User: I have two sequences to work from.
The target, cysteine-rich CPCC from Gammaproteobacteria (possibly one domain of the protein): MFLDMREESRTVECPCCGYICLKSGEYGEICQICYWEYDEEVEFRGTNPSVLNHGLTLIEARNNFDQFGACEERLVQYCLPPEARKEYKHVSET
The starting binder, a nanobody: EVQLQASGGGLVQPGGSLRLSCAASGIDVSQITMSWYRQAPGKQREVVATINENGRKAYQDSVEGRFTISRDMAKNTVYLQMNSLKPEDTAVYFCNARIFGEPPKRYWGQGTQVTVSS

Folding the sequences together gives this model.
Amino acid sequence: MFLDMREESRTVECPCCGYICLKSGEYGEICQICYWEYDEEVEFRGTNPSVLNHGLTLIEARNNFDQFGACEERLVQYCLPPEARKEYKHVSET
Amino acid sequence: EVQLQASGGGLVQPGGSLRLSCAASGIDVSQITMSWYRQAPGKQREVVATINENGRKAYQDSVEGRFTISRDMAKNTVYLQMNSLKPEDTAVYFCNARIFGEPPKRYWGQGTQVTVSS
Repeated sequence: MFLDMREESRTVECPCCGYICLKSGEYGEICQICYWEYDEEVEFRGTNPSVLNHGLTLIEARNNFDQFGACEERLVQYCLPPEARKEYKHVSET
Repeated sequence: EVQLQASGGGLVQPGGSLRLSCAASGIDVSQITMSWYRQAPGKQREVVATINENGRKAYQDSVEGRFTISRDMAKNTVYLQMNSLKPEDTAVYFCNARIFGEPPKRYWGQGTQVTVSS
């Protein structure tokens, strides 16, 4: 109810896939592109297991995204396909 | 229609044990990621333990070795066995279900209070 008005734009980068696709970047927000669950505690190191992502590290998730299009291979079927990702900006774009 | 019913909290002395239960309906706990979260007064809600559909488990460092997440597929229930409880484990505990799909969805159970006090 009170949060509805703040949920309209996607302005936060997903640290796994690099797309600016998160609404708020709140703890546990699920990226619809790669299915990484936003975990502020692991972003800066990237090598520590994320409990929120059942032990997956950010480095592993990034490698998986580059290879399969999802933070884990088993989740590819739920992630946005490459064509749908074009509606979002990627941090590599200038 | 998805409902998560958490129970098993209570008052316990340091060093004691409790087993939390999260009975689920409207979803199959064997097909999704189930988690336990806790929130102490004035603090952010934090994940304590997670079990995914393949049975892979992860624990917060402060509880690893003391807490065990498990599930009973016949009862569609997820458990958190909490041993060697400490005052800093005092919090409201919540179970959570993450359902894969477009869009991904989360469902929360009601909290159950755990108090560790002498």
Which part of the target is in play, and what does it offer a binder?

Expert: The site combines a helix face (R74, L75, Q77, Y78), strand residues (G28, I30, C31, Y35, E37) and loop residues (Y27, Q32, V51, L52, N53, H54, G55, E72, C79). That gives a binder greasy patches around I30, V51, L52 and L75, aromatic rings at Y27, Y35 and Y78, negative charges at E37 and E72, and a positive charge at R74. The structures and the verdicts here all come from a prediction model's view of the interface; none of it is a lab result. The model does not settle on a way of docking the starting binder, so at the outset no contact can be assigned to any of its residues.

User: Trial 1 combines T50→I in CDR2 with F100→G and R106→K in CDR3. How does it do?

Expert: It is a poorer predicted binder than the start, which remains the working design. No reliable docking appears before or after, so contacts cannot explain the drop. One possibility is the loss of the F100 ring, since glycine has no side chain to offer a greasy surface, but three edits arrive together and none can be blamed alone.

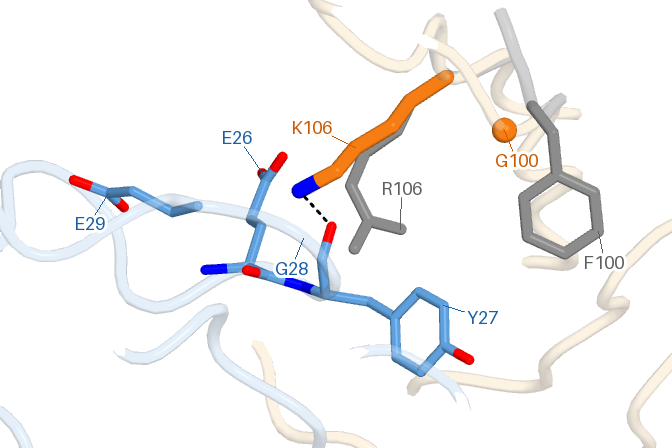
Close-up of R106→K and F100→G, with the old binder laid onto the new pose: old side chains gray, new ones orange, and target residues E26, Y27, G28 and E29 blue. In every panel, a dashed line is a polar contact in that particular model; the discussion ignores those that don't recur across predictions.

User: Trial 2 makes one edit, N54→W in CDR2. What happens when a small polar residue becomes a large aromatic one?

Expert: The edit is predicted to be damaging, and the working design stays as it is. This is a single change, so the drop belongs to it. The binder is still not placed with any certainty, so the contacts give no reason; the sheer size of tryptophan in this loop is a plausible one.

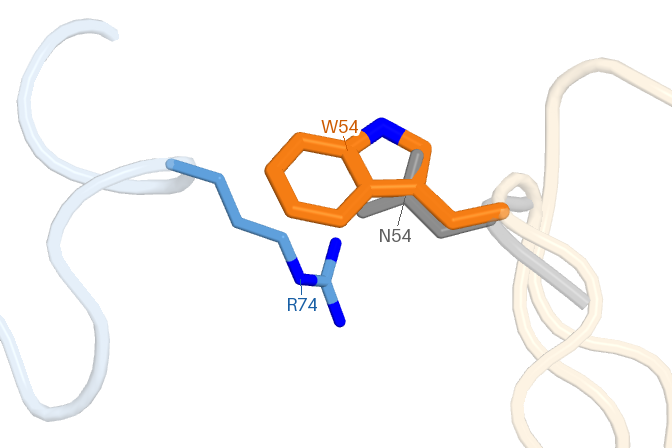
Close-up of N54→W, with target residue R74 drawn.

User: Trial 3 pairs T50→I with E53→G, both in CDR2. Does the working design gain from it?

Expert: No, the modelled interaction gets weaker, and neither edit is kept. Again there is no dependable pose to read. The pair removes a negative charge at 53 and adds a greasy side chain at 50. With R74 in the site, losing the charge may matter, but the trial cannot separate the two edits.

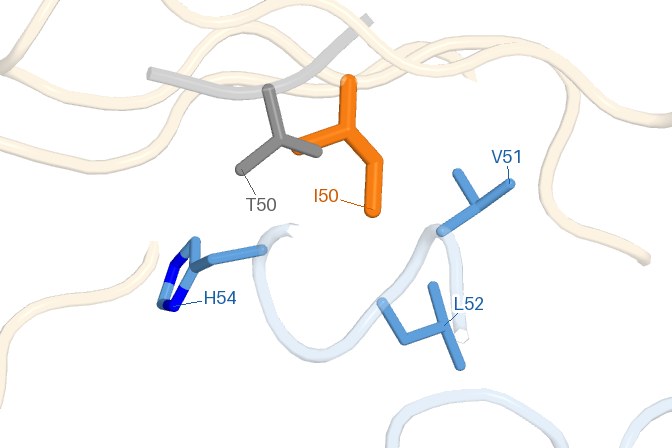
Close-up of T50→I, with target residues V51, L52 and H54 drawn.

User: Trial 4 has three edits: E53→D in CDR2, plus F100→P and R106→Q in CDR3. What is the verdict?

Expert: The combination is predicted to be tolerated, scoring about level with the working design, which is left unchanged. Docking remains unresolved on both sides. E53→D keeps the negative charge, which fits with a neutral result, but opposing effects among the three edits could also cancel out.

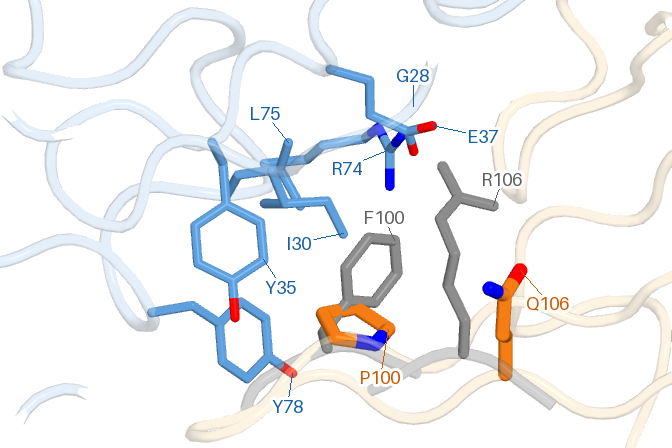
Close-up of F100→P and R106→Q, with target residues G28, I30, Y35, E37, R74, L75 and Y78 drawn.

User: Trial 5 tests position 53 alone, with E53→N. The size is similar but the charge is gone. What does the model say?

Expert: It rates the variant inferior by the score, so E53 stays. No contacts can be assigned in either version. Because asparagine is close to glutamate in size, the missing negative charge is the likelier cause, and R74 is a natural partner for such a charge.

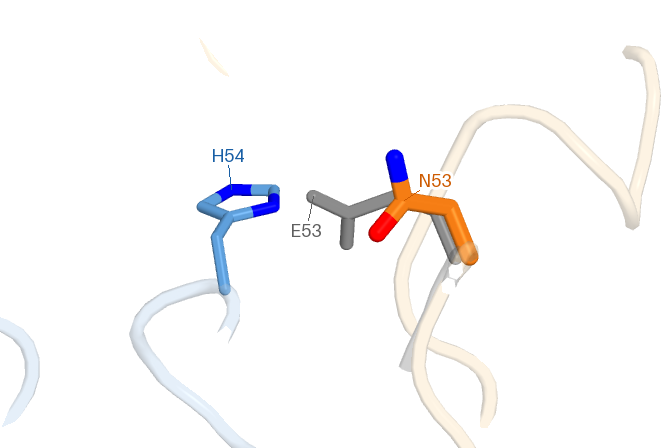
Close-up of E53→N, with the old binder laid onto the new pose and target residue H54 drawn.

User: Trial 6 is R56→Y, at the far end of CDR2. How does a ring compare with a long, charged chain there?

Expert: It compares badly: the edit is predicted to destabilize the complex, and R56 is retained. The cause is open, because the model still offers no firm placement. Tyrosine both removes a positive charge and brings in a rigid ring, and this trial does not say which of the two matters.

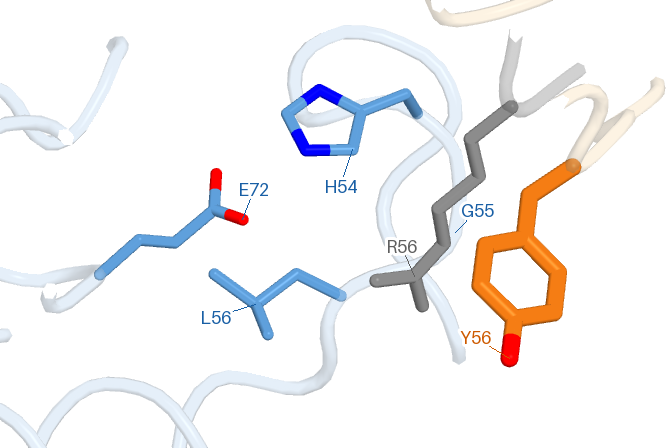
Close-up of R56→Y, with target residues H54, G55, L56 and E72 drawn.

User: Trial 7 changes two CDR3 arginines at once, R98→Y and R106→M. Where does that land?

Expert: It lands below the working design as a poorer predicted binder, and both arginines stay. Two positive charges disappear together from a loop aimed at a site containing E37 and E72, which may be the problem. With no settled pose, that rests on charge alone, and the two positions are not separated.

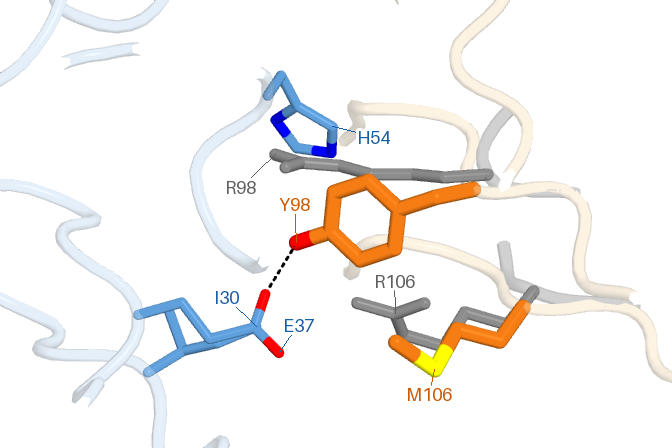
Close-up of R98→Y and R106→M, with the old binder laid onto the new pose and target residues I30, E37 and H54 drawn.

User: Trial 8 takes R106→K by itself, so the positive charge stays and only the side chain's shape changes. What is the result?

Expert: This one is a better predicted binder, and K106 is carried forward. The model now commits to a pose. In it, K106 hydrogen-bonds to the backbone of G28, lies against I30 and forms a salt bridge with E37. These contacts suit a long chain with a positive end. They do not show why lysine beats arginine, since both carry that charge. The same edit was also part of trial 1, so the drop there probably comes from its companions.

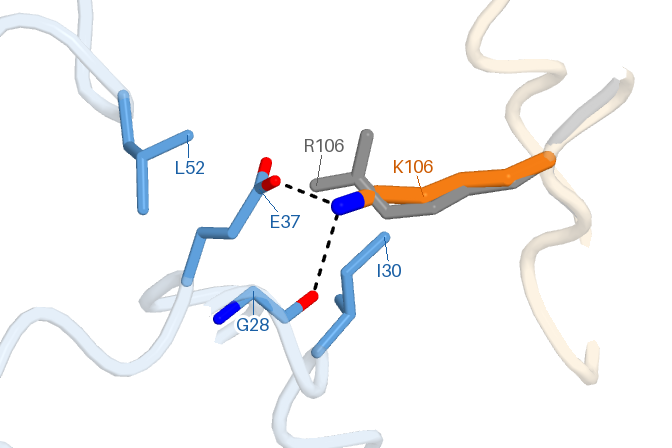
Close-up of R106→K, with target residues G28, I30, E37 and L52 drawn.

User: Trial 9 returns to position 50 with T50→V, a swap of similar size that is greasier. Does it change anything?

Expert: Hardly: the score is about the same, and T50 stays in the working design. T50 has only faint contact with V51 and H54 on the target, while V50 sits more firmly against both. That extra greasy contact seems too small to count for much.

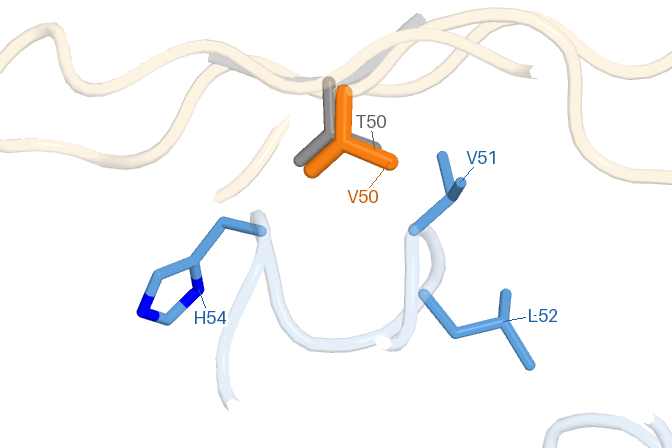
Close-up of T50→V, with target residues V51, L52 and H54 drawn.

User: Trial 10 joins T33→D in CDR1 with E102→H in CDR3. One adds a negative charge and the other removes one. What follows?

Expert: The predicted complex is far superior by the score, and both edits are carried forward. T33 hydrogen-bonds to H54 and rests against it; D33 keeps the contact with H54 and adds a salt bridge with R74. E102 only grazes Y35 and L80, whereas H102 hydrogen-bonds to the backbone of Y78 and lies against Y78 and C79. N52 also gains contact with R74, although R98 now sits close to that like charge. Opposite charges at D33 and R74 offer a likely reason, but the credit cannot be divided between the two edits.

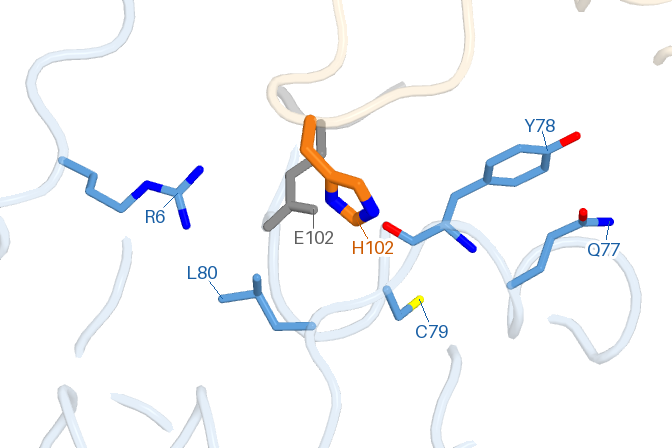
Close-up of E102→H, with target residues R6, Q77, Y78, C79 and L80 drawn.

User: Trial 11 makes three positions greasier: T50→F and N54→L in CDR2, and P104→I in CDR3. How does the new working design take it?

Expert: Very poorly: the modelled interaction gets much weaker, and all three edits are dropped. T50 hydrogen-bonds to the backbone of V51 and touches V51 and H54; F50 loses that bond and leans on L52 and H54 instead. L54 gains contact with R74, where N54 has only a slight one. Residue 104 touches I30 and Y35 either way. D33 loses its contact with H54, perhaps because the large ring at 50 crowds the area, though the trial does not isolate that edit.

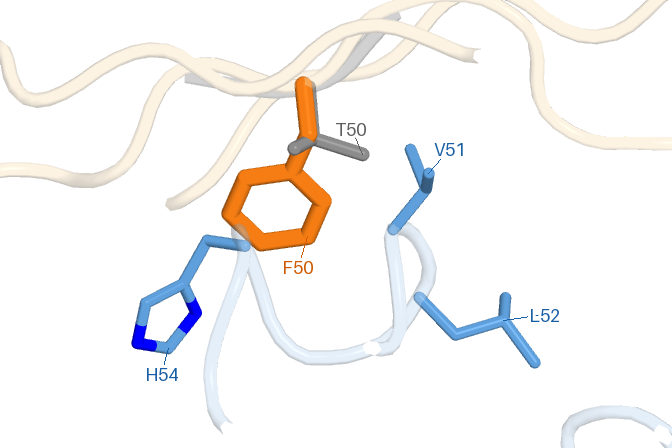
Close-up of T50→F, with target residues V51, L52 and H54 drawn.

User: Trial 12 combines T50→V with K106→Y. Can a tyrosine stand in for the lysine?

Expert: The pair is predicted to be strongly damaging, so T50 and K106 both remain. Y106 still hydrogen-bonds to the backbone of G28 and touches I30, but its link to E37 is now a hydrogen bond where K106 has a salt bridge. Losing the positive charge opposite E37 is the likeliest cause, as T50→V alone is neutral in trial 9, albeit in an earlier working design. The framework residue V47 also loses its backbone hydrogen bond to Y27.

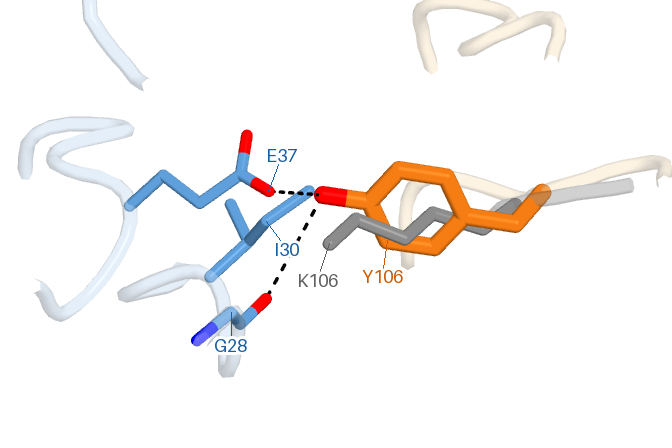
Close-up of K106→Y, with target residues G28, I30 and E37 drawn.

User: Trial 13 puts greasy residues at two CDR3 positions, P104→I and K106→L. What does the model make of them?

Expert: It finds the variant a much poorer predicted binder, and the working design does not change. I104 keeps the contacts of P104 with I30 and Y35. At 106 nearly everything goes: the bond to G28's backbone and the salt bridge with E37 vanish, leaving a faint touch on I30. H102 also loses its contact with C79. An uncharged leucine cannot answer E37, which probably accounts for much of the fall, though P104→I may contribute.

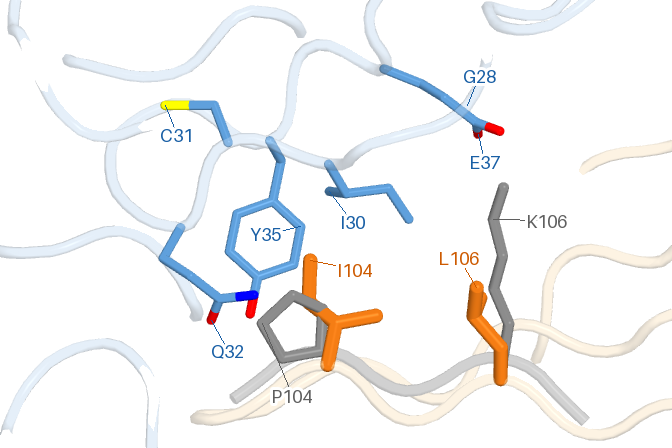
Close-up of P104→I and K106→L, with target residues G28, I30, C31, Q32, Y35 and E37 drawn.

User: Trial 14 brings in two aromatic residues, G101→Y and K106→F. Do the rings find something to hold?

Expert: They do, yet the variant is still inferior by the score, and neither edit is kept. Y101 rests on Y78 but gives up the backbone hydrogen bond that G101 makes to Y35; F100's backbone picks up a bond to Y35 instead, and its ring reaches I30. F106 keeps only the I30 contact, losing G28 and E37. R98 moves off I30 and away from R74, and H102 leaves C79. The lost charge pairing with E37 may outweigh the new ring contacts, but the two edits are not separated.

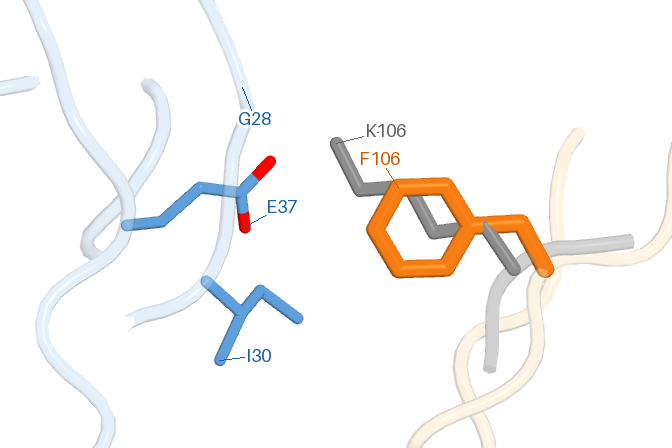
Close-up of K106→F, with target residues G28, I30 and E37 drawn.

User: Trial 15 makes three modest swaps: N52→T in CDR2, with I99→V and G101→S in CDR3. Is there any effect?

Expert: There is: the set is predicted to stabilize the complex, and all three edits are carried forward. The direct contacts hardly move. T52 touches H54 and R74 just as N52 does, V99 gains only a slight brush with Y35, and S101 keeps the backbone hydrogen bond to Y35. Elsewhere, D33 gains a hydrogen bond to H54, while T50 loses its bond to V51's backbone and A58 its contact with V51. With gains and losses this mixed, the contacts do not explain the improvement, and no single edit can claim it.

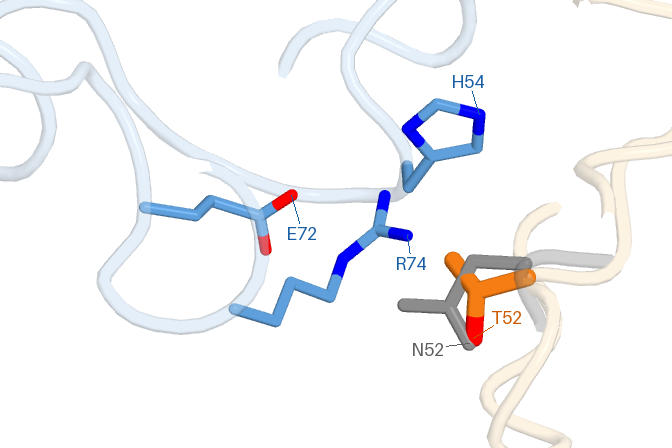
Close-up of N52→T, with target residues H54, E72 and R74 drawn.

User: Trial 16 trims two CDR2 residues, N54→S and R56→N. What does the model predict?

Expert: It predicts that the pair is tolerated, about level with the working design, which stays put. S54 loses the faint contact that N54 has with R74. R56 hydrogen-bonds to the backbone of H54 and forms a salt bridge with E72, but also sits near the like charge of R74. N56 keeps only the bond to H54's backbone. Losing an attraction and a repulsion together may roughly balance.

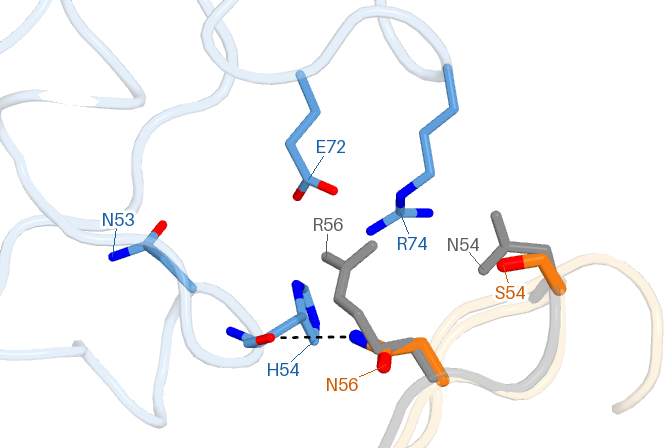
Close-up of R56→N and N54→S, with target residues N53, H54, E72 and R74 drawn.

User: Trial 17 has E53→D and K57→T in CDR2, and K106→R in CDR3. How does this set compare?

Expert: It comes out even, so nothing is carried forward. D53 keeps the salt bridge that E53 makes with R74, and R106 repeats all of K106's contacts: the backbone of G28, I30 and E37. Position 57 has no steady contact with the target in either form. A58 regains V51. Keeping the charge at 53 and 106 probably explains the level result.

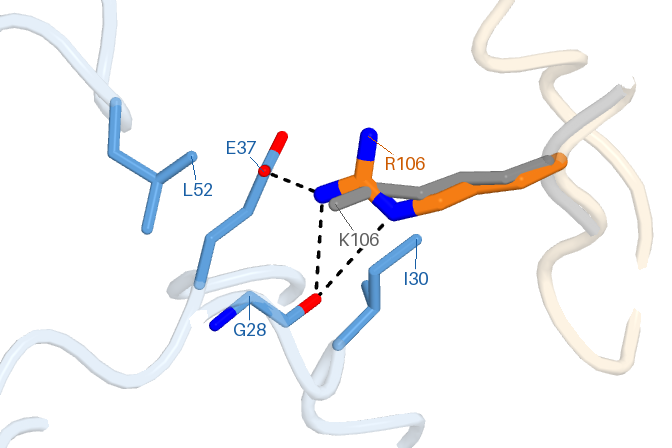
Close-up of K106→R, with target residues G28, I30, E37 and L52 drawn.

User: Trial 18 stays in CDR3 with R98→K, P103→N and K105→V. Where does it end up?

Expert: Level again, with no meaningful change in the modelled interaction, and the working design stands. K98 keeps the salt bridge with E37 and the contact with I30, but loses R98's hydrogen bond to the backbone of Y35, along with its closeness to R74. N103 grazes Q32 as P103 does, and residue 105 has no steady contact either way. H102 gains a backbone hydrogen bond to Q32 and contact with L80, while P104 lets go of Q32. The retained charge opposite E37 fits the neutral outcome.

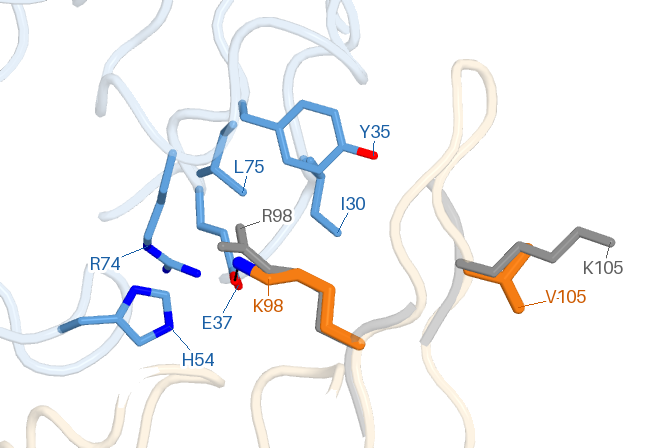
Close-up of R98→K and K105→V, with target residues I30, Y35, E37, H54, R74 and L75 drawn.

User: Which design comes out on top, and what does it carry?

Expert: The best is the working design set in trial 15, predicted to be far better than the start. It carries T33→D, N52→T, I99→V, G101→S, E102→H and R106→K.
Its full sequence: EVQLQASGGGLVQPGGSLRLSCAASGIDVSQIDMSWYRQAPGKQREVVATITENGRKAYQDSVEGRFTISRDMAKNTVYLQMNSLKPEDTAVYFCNARVFSHPPKKYWGQGTQVTVSS

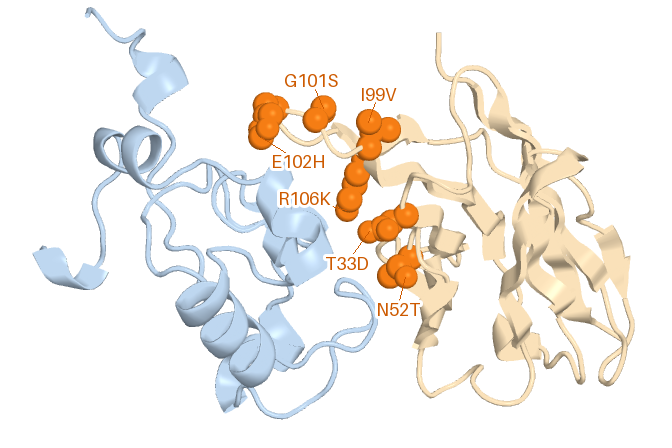
The whole final complex, with the target pale blue, the binder pale orange, and the side chains that differ from the start shown as orange spheres.

User: So what does this target want from a binder?

Expert: Above all, the predictions favor charges placed opposite their partners. Position 106 wants a long, positive side chain that reaches E37, I30 and the backbone of G28. Lysine and arginine look interchangeable in the later design, though lysine scores better in the first one. Once the binder is docked, every uncharged replacement there comes with a drop, always alongside another edit. Position 98 also favors a positive charge facing E37, and lysine serves about as well as arginine. Position 53 wants a negative charge for R74: aspartate is tolerated, while asparagine alone is damaging.

D33, which pairs with R74 and H54, and H102, which meets Y78 and C79, arrive together with the largest gain, so both are worth keeping, but their shares are unknown. In the middle of CDR2, small is safer. Position 50 accepts threonine or valine beside V51 and H54, while isoleucine and phenylalanine appear only in losing combinations. Position 54 tolerates serine but not tryptophan. Position 56 can apparently give up its charge, as asparagine is tolerated in a pair, but tyrosine is damaging.

At 101, glycine and serine both keep the backbone bond to Y35, and tyrosine loses it in a poorer variant. P104 sits well against I30 and Y35; isoleucine there features only in losing sets, despite similar contacts, so its own effect is unclear. The main things to avoid are greasy or aromatic residues at 106, a neutral residue at 53, and bulky rings in the middle of CDR2. Whether any of these designs truly binds remains unknown until someone measures it.